Designing a minibinder against a glutaminyl-peptide cyclotransferase

A tryptophan, its broad ring carried on a loop, is the most distinctive residue of this site on the glutaminyl-peptide cyclotransferase from Thoracicalcarea. Around it lie prolines, leucines and arginines. All structures and binding outcomes here are computed, and none has been measured.

Target sequence: MGTLMAPALLTVCTFWCLLSTYIVSASSASSTGKLKQDKYQPQHLEKFGLLETVALLDQQLDLEAQLWSGLLDPMMVARYIGTKQHEDVRQHIIHTLTTLGWTVDEDRPFEMKTPRGAMNFTNVVATHDPSAPRRLVLACHYDSIYGRDTFIAATDSAVPCAMMLYMATLITNRYLDPMKGRSELTLQLLFLDGEEAIVHWTDTDSIYGARHLASELAQSVYQRTGDTVINDIDRIDCFVLLDLLGAALPSISNYQPSSRDEFRHLVSAEERLAKAGLLPDLPSVFHYRDSWGAWGAPRISDDHLPFLRRGVKILHLIPHPFPKVWHDDSDNGWAIDFPTVQRINRILRVFVAEYLGVATYL

Starting binder, 86 residues: MTLREILEEMRKLIKRVQNSPTEYADEEEIKEFIELMKEFLEKNAEAIKSGSISEEELKELFYEFEELADIFKALAGDKFFDIKKH

Predicted starting complex, target first:
Amino acid sequence: MGTLMAPALLTVCTFWCLLSTYIVSASSASSTGKLKQDKYQPQHLEKFGLLETVALLDQQLDLEAQLWSGLLDPMMVARYIGTKQHEDVRQHIIHTLTTLGWTVDEDRPFEMKTPRGAMNFTNVVATHDPSAPRRLVLACHYDSIYGRDTFIAATDSAVPCAMMLYMATLITNRYLDPMKGRSELTLQLLFLDGEEAIVHWTDTDSIYGARHLASELAQSVYQRTGDTVINDIDRIDCFVLLDLLGAALPSISNYQPSSRDEFRHLVSAEERLAKAGLLPDLPSVFHYRDSWGAWGAPRISDDHLPFLRRGVKILHLIPHPFPKVWHDDSDNGWAIDFPTVQRINRILRVFVAEYLGVATYL
Amino acid sequence: MTLREILEEMRKLIKRVQNSPTEYADEEEIKEFIELMKEFLEKNAEAIKSGSISEEELKELFYEFEELADIFKALAGDKFFDIKKH
Repeated sequence: MGTLMAPALLTVCTFWCLLSTYIVSASSASSTGKLKQDKYQPQHLEKFGLLETVALLDQQLDLEAQLWSGLLDPMMVARYIGTKQHEDVRQHIIHTLTTLGWTVDEDRPFEMKTPRGAMNFTNVVATHDPSAPRRLVLACHYDSIYGRDTFIAATDSAVPCAMMLYMATLITNRYLDPMKGRSELTLQLLFLDGEEAIVHWTDTDSIYGARHLASELAQSVYQRTGDTVINDIDRIDCFVLLDLLGAALPSISNYQPSSRDEFRHLVSAEERLAKAGLLPDLPSVFHYRDSWGAWGAPRISDDHLPFLRRGVKILHLIPHPFPKVWHDDSDNGWAIDFPTVQRINRILRVFVAEYLGVATYL
Repeated sequence: MTLREILEEMRKLIKRVQNSPTEYADEEEIKEFIELMKEFLEKNAEAIKSGSISEEELKELFYEFEELADIFKALAGDKFFDIKKH
């Protein structure tokens, strides 16, 4: 009995070792199905003499303040589903991007069950070059808390929405248009509906637009190659979520392990811009923490979760601690610190330009 | 199990949850993943002390561990998140 058991035990151990080796090899070789390059190596704009030019796009026109206000002010209203203001904000977003020549997919209204019954939500998906296989995604939510008529939610997230529109306005013609039809990578902007809970935040009463879109993209086939299927969700290189931005003195850390290199790139962009004197003179925003570990980072629920659950790389640009005005009616125009917004806008603009490699297409 | 074998078991569990009807981990799956995390951390500490694996390889394996843990926290839902944005 012992002799027979010994050979059987050896066979079982050998089988598990071989299976584990095979699974690891197969996963590394085939299971990713990813379209992007293996190594993150963005070239700094300084090598092309473009750091100052890109950073200061917001100062090239006497109309700078009018442009920003024209993008932000229409969104500074209570804007929850079922209101006219919600529709008006959506149309403002669509009009702005359509005028810039972006392909705007008005995601059709979709129905979700909520604790208050079935309700309709609508996302806005804007893509600069739909023909590109891969996307850098910037995302924010455009709704405000359901039922709160006096809550403008400037930082949560009208200002993030305006920051994304401002970026597109500044970079489309000079820096994105030359890439169209020539690059594997494009910029995509997501304005997600129903981020806010209808009653109380739970896994099922929140992030309605994000849950719907992530599911849609996960089911939509982009490409089949043999047994490998690439879905539209796999086209997302990095999902950059902007949330709770606009108040003074934010601190943003690397909450997501998958975007370690991209976060270090944001830190680098901030340092390079500050050393060049190209930022408002304020404390640094982006703080890399090497020692988070699996349990050390703040665990924040937001629109990224349906994408993260499906293995999408996440760069979560949200301050911790949250702004003092968070969920308070004082989250209005008086809560916005424009020098802070401009600091972040310049850093993010340089990051996006370097991520996309815009200089090589000029 | 080796560190790589533990990571593979974590990937299998993640895939199983992703393919489930709810796409959320149940209590047993959460317990299973926590035990894999504990085993990984124990073996990682042993490898550091023994010097049996290069520092570069240990760093890469730990990065993979952190990525899988992050995905699983999202699959576990409200049970793992301390701060609700709303």

The binder's third helix lies against target P257, R260, L308 and R309, while M37 on its second helix touches the tryptophan, target W295. Its C-terminal tail runs past target R299 toward W201. Each variant is compared with the baseline, the best design so far.

Once H86K is introduced, the binder is predicted to bind neither more nor less tightly. This terminal residue trades packing against target W201 for a backbone hydrogen bond to target H327. The pose shifts and the tail loses some other packing, apparently at little net cost. Histidine stays.

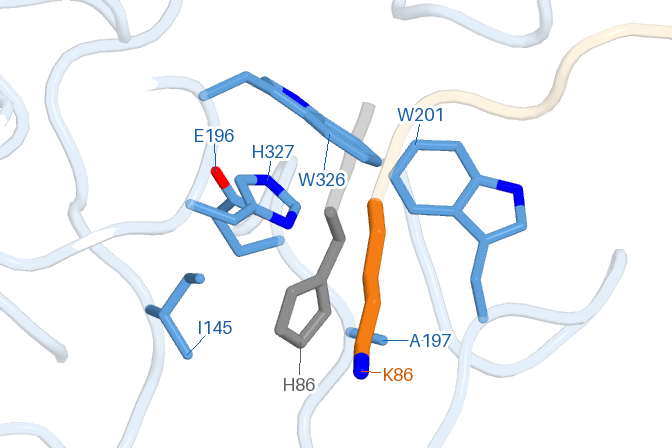
H86K near target W201 and H327, with the old side chain gray, the new one orange and target residues blue. Here and below, any dashes link polar atoms that lie close in one sampled model; only those that persist from model to model count as bonds in the text.

For D70E, the predicted consequence for complex formation is a loss. The aspartate, on the third helix, rests against target P257 and L308. Glutamate keeps both and reaches target Q256, but the binder moves and its I83 leaves target F322. The extra methylene may be too much for a snug position, and it is not kept.

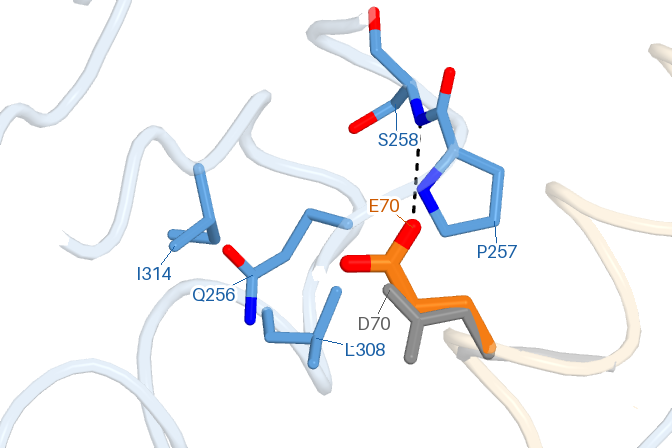
D70E with target Q256, P257 and L308.

The E66W variant is assessed next, and its modelled binding is weaker than the baseline's. On the same helix, E66 touches target P257 and forms a salt bridge with target R260. Tryptophan keeps the proline contact but cannot pair with the arginine, and binder D70 and I83 lose packing as the pose changes. The lost charge pair is a plausible cause, and E66 remains.

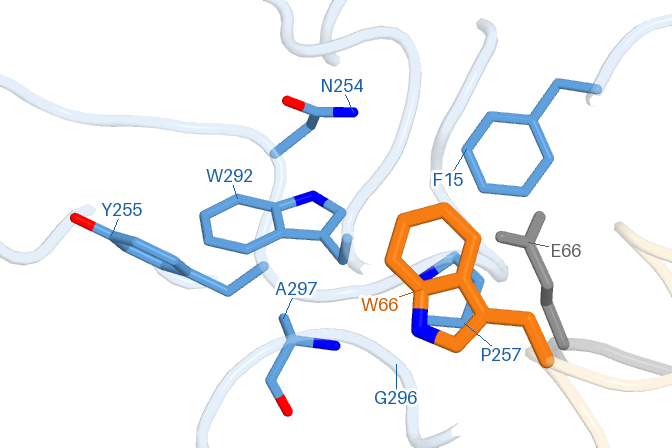
E66W with target P257, W292 and G296.

Predicted affinity after F81P is improved. This tail phenylalanine lies against target R299 and L305, whereas proline makes no lasting contact. In the new pose binder L41 meets target A294, but D82 loses its salt bridge to target R299, and I83 loses its backbone bond to that arginine and its contact with target I300. These contacts do not explain the gain, though proline restricts the backbone and may favor a useful tail shape. F81P joins the baseline.

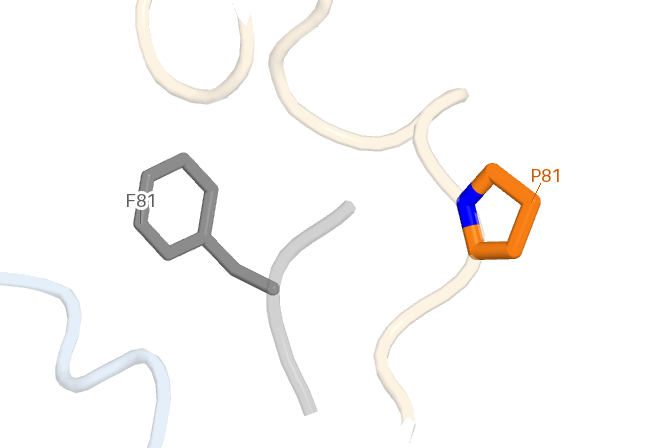
F81P, with the old binder laid onto the new pose and no target residue close enough to draw.

Given F80T, the variant is expected to fall short of the baseline. The phenylalanine in the tail now only grazes target R299, and threonine packs against it. The binder also shifts, its second helix leaving target A294 and meeting F15, L19 and Y22 near the target's N-terminus. Added contacts need not mean a better complex, and these give no clear reason for the loss. F80 stays.

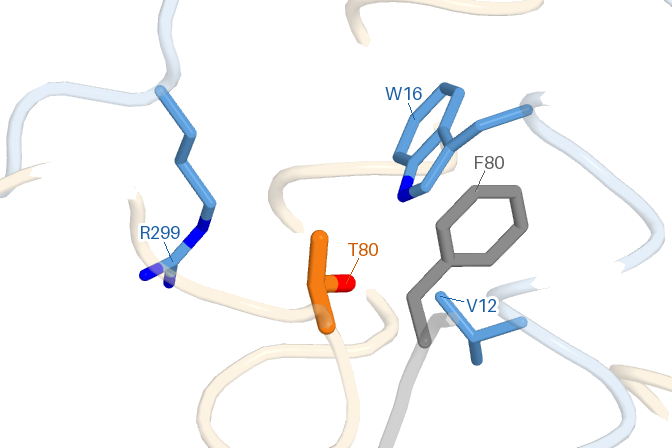
F80T with target V12, W16 and R299, the old binder laid onto the new pose.

With D78Y in place, predicted binding is about as tight as before. The aspartate, early in the tail, touches target T202 and hydrogen-bonds to the backbone of target D203, but sits close to that residue's negative charge. Tyrosine gives up both interactions and removes the repulsion, while keeping its own backbone bond and packing with D203. The effects may cancel, and the baseline is unchanged.

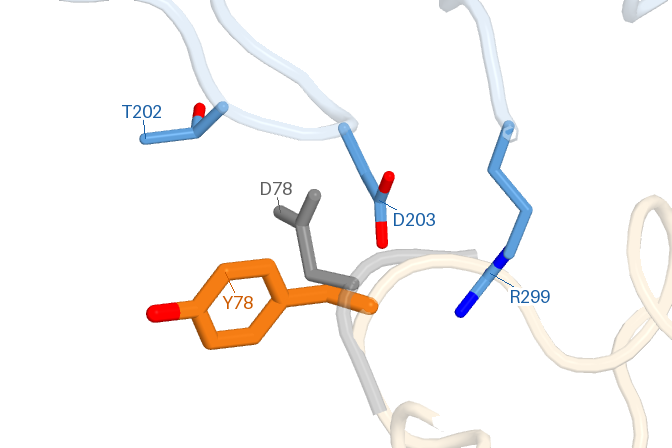
D78Y with target T202, D203 and R299.

F65A makes no difference to predicted complex formation. The phenylalanine on the third helix only brushes target A294. With alanine the binder resettles, placing this position and binder F40 against target W16 and picking up target M5 and V12, while binder L41 leaves A294. The ring seems dispensable, but removing it gains nothing, so it stays.

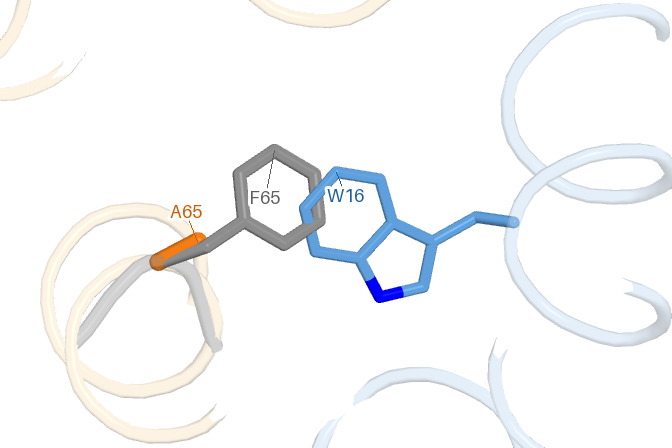
F65A beside target W16, the old binder laid onto the new pose.

For the Y24E variant, computed binding is on par with the baseline. In the loop after the first helix, tyrosine packs against target D203 and R309 and hydrogen-bonds to the arginine. Glutamate hardly reaches R309 despite its opposite charge. Binder A74 gains a backbone bond to R309, perhaps compensating, while binder D78 loses its bond to the target D203 backbone. Y24 is retained.

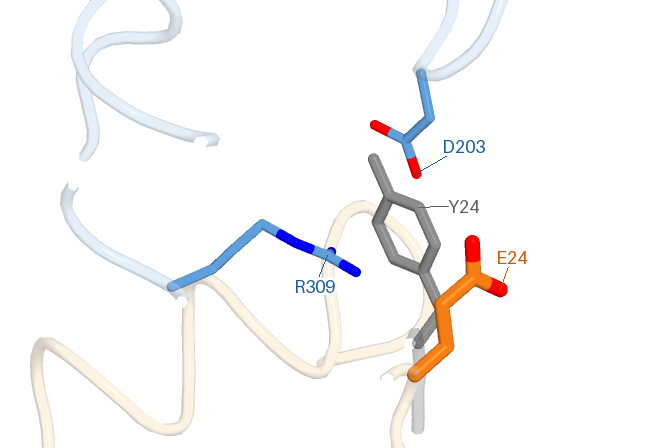
Y24E with target D203 and R309.

Predicted affinity after D70E, now on the baseline carrying F81P, is reduced. Glutamate again adds target Q256 to P257 and L308, and again the pose moves. This time no contact is lost elsewhere, which suggests that the trouble lies in side-chain length at this position. Aspartate stays.

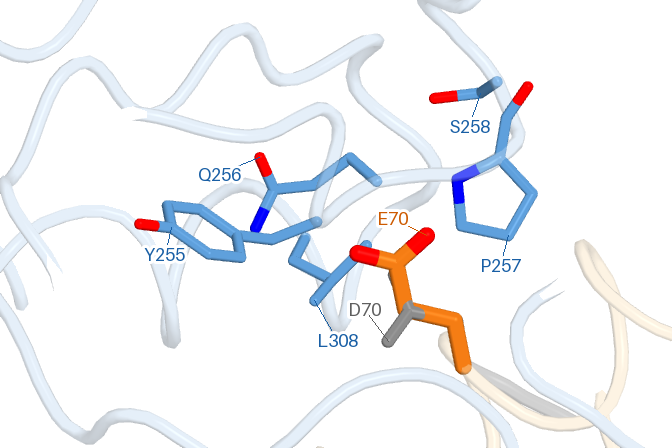
D70E with target Q256, P257, S258 and L308.

Given K73G, the variant is expected to equal the baseline. The lysine on the third helix hydrogen-bonds to the backbone of target W295, whereas glycine bonds through its own backbone to target R299. As the pose changes, binder L41 leaves target A294, but the tail gains hydrogen bonds to target R299 and S301 and a contact with target V12. These may offset the lost lysine. The mutation is set aside.

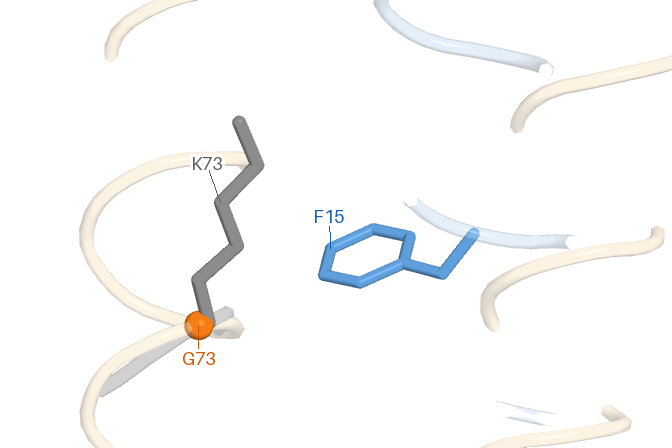
K73G with target F15, the old binder laid onto the new pose.

Once L41I is introduced, the binder is modelled as neither tighter nor weaker. Leucine on the second helix touches target A294, and isoleucine touches both A294 and W295. The two similar hydrophobic side chains appear interchangeable here, and leucine remains.

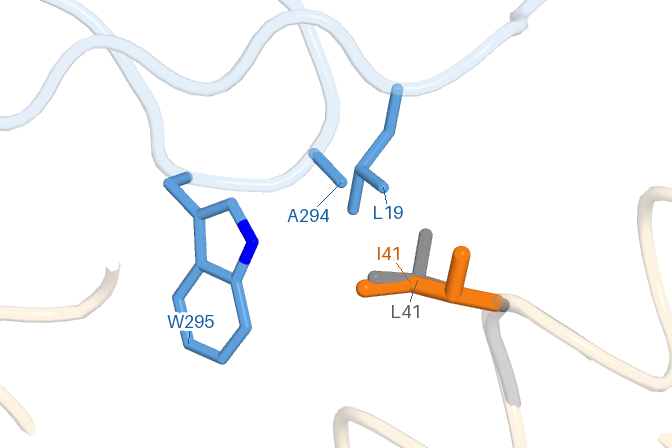
L41I with target L19, A294 and W295, the old binder laid onto the new pose.

A74S brings a predicted loss in complex formation. Alanine on the third helix sits against target L308 and R309, and serine keeps both neighbors. The pose shifts, and even new salt bridges from binder E67 to target R260 and binder D82 to target R299 do not make up the difference. A hydroxyl pressed against leucine with no hydrogen bond to the target is probably costly, and serine also favors helices less than alanine does. A74 is kept.

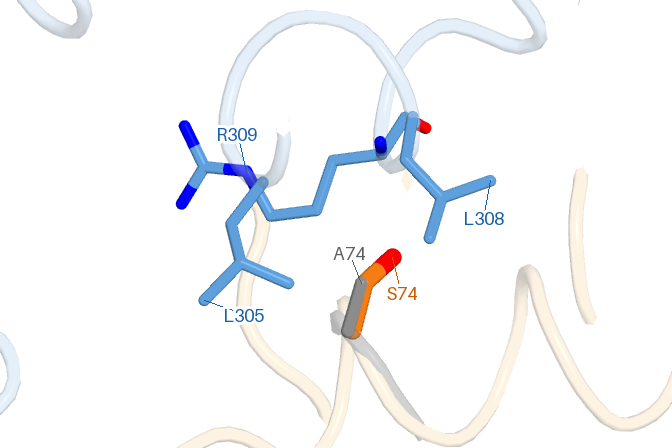
A74S with target L305, L308 and R309.

When the E66K variant is assessed, its predicted binding is weaker than the baseline's. Lysine still touches target P257, but the salt bridge to target R260 is gone and a positive side chain takes the place of its partner. Tryptophan and lysine both lose this bridge and both fare worse, which points to a need for negative charge. E66 stays.

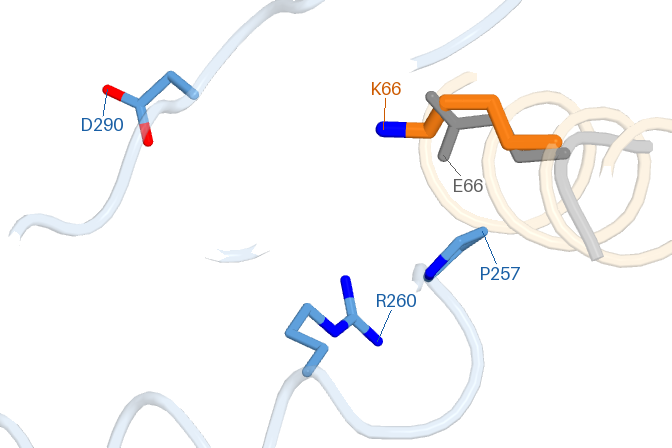
E66K with target P257, R260 and D290.

Predicted affinity after I34E is improved. Isoleucine on the second helix has no lasting contact with the target, and glutamate only skims target W295. The larger change lies around it: the binder shifts so that its F33, A69 and K73 all pack against W295, while L41 leaves target A294. The benefit is probably indirect, coming from a pose that encloses the ring more fully. I34E is carried forward.

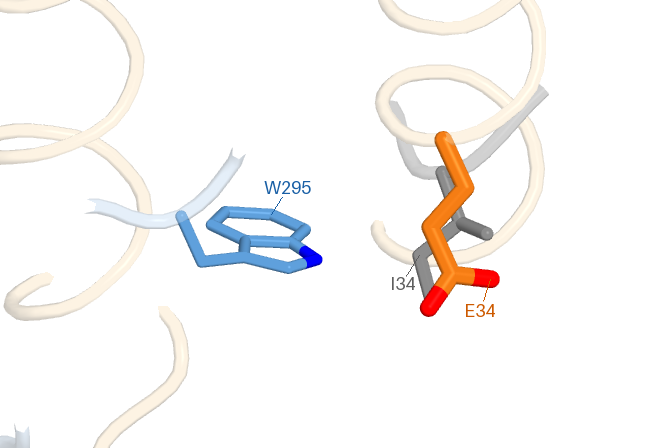
I34E beside target W295.

Given H86K on this baseline, the variant is expected to bind about equally well. Histidine rests against target W201. Lysine instead hydrogen-bonds to target H141 and forms salt bridges with target D156, E195, E196 and D243. Such an acidic cluster should suit lysine, yet the cost of stripping water from the charges may cancel the benefit. Histidine is retained.

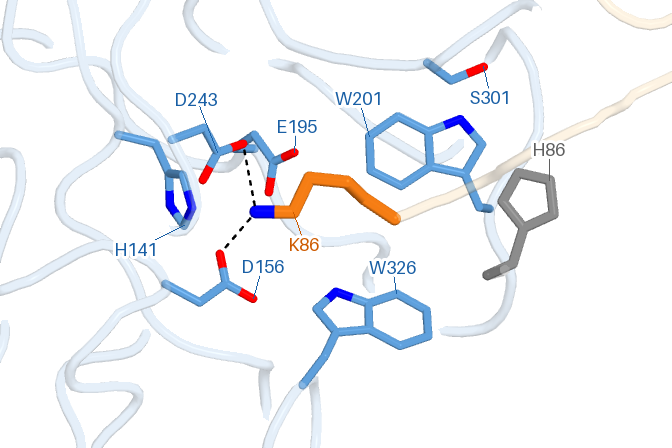
H86K with target H141, D156, E195, W201 and D243, the old binder laid onto the new pose.

The best design overall is F81P+I34E, predicted to bind better than the starting binder, with a confidently modelled interface.

Final sequence: MTLREILEEMRKLIKRVQNSPTEYADEEEIKEFEELMKEFLEKNAEAIKSGSISEEELKELFYEFEELADIFKALAGDKFPDIKKH

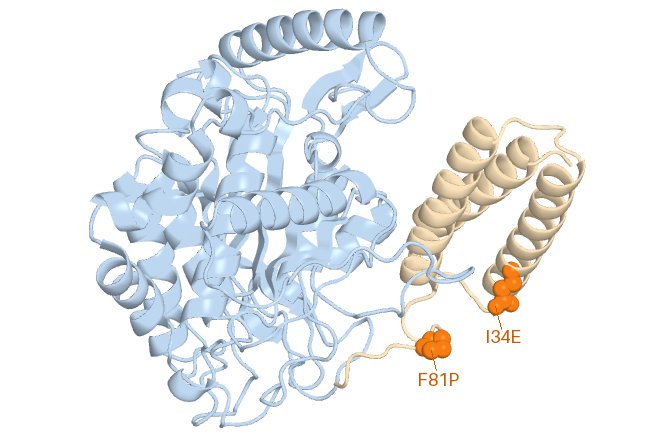
The final complex, with the target pale blue, the binder pale orange and the side chains of F81P+I34E as orange spheres.

The predictions favor a closely fitted third helix on the binder: an acidic residue at 66 to pair with target R260, the short aspartate at 70 against target P257 and L308, and a small nonpolar alanine at 74 against target L308 and R309. They also favor surrounding target W295 with binder F33, M37, A69 and K73, an arrangement that appears with glutamate at 34. In the binder's tail, they prefer proline to phenylalanine at 81 and phenylalanine to threonine at 80.

Binder positions 24, 41, 65, 73, 78 and 86 tolerate the substitutions tried, without predicted gain. The changes to avoid are removing the negative charge at 66, lengthening 70 and making 74 polar. Extra contacts with the target's N-terminal segment or its acidic cluster bring no predicted advantage in these variants.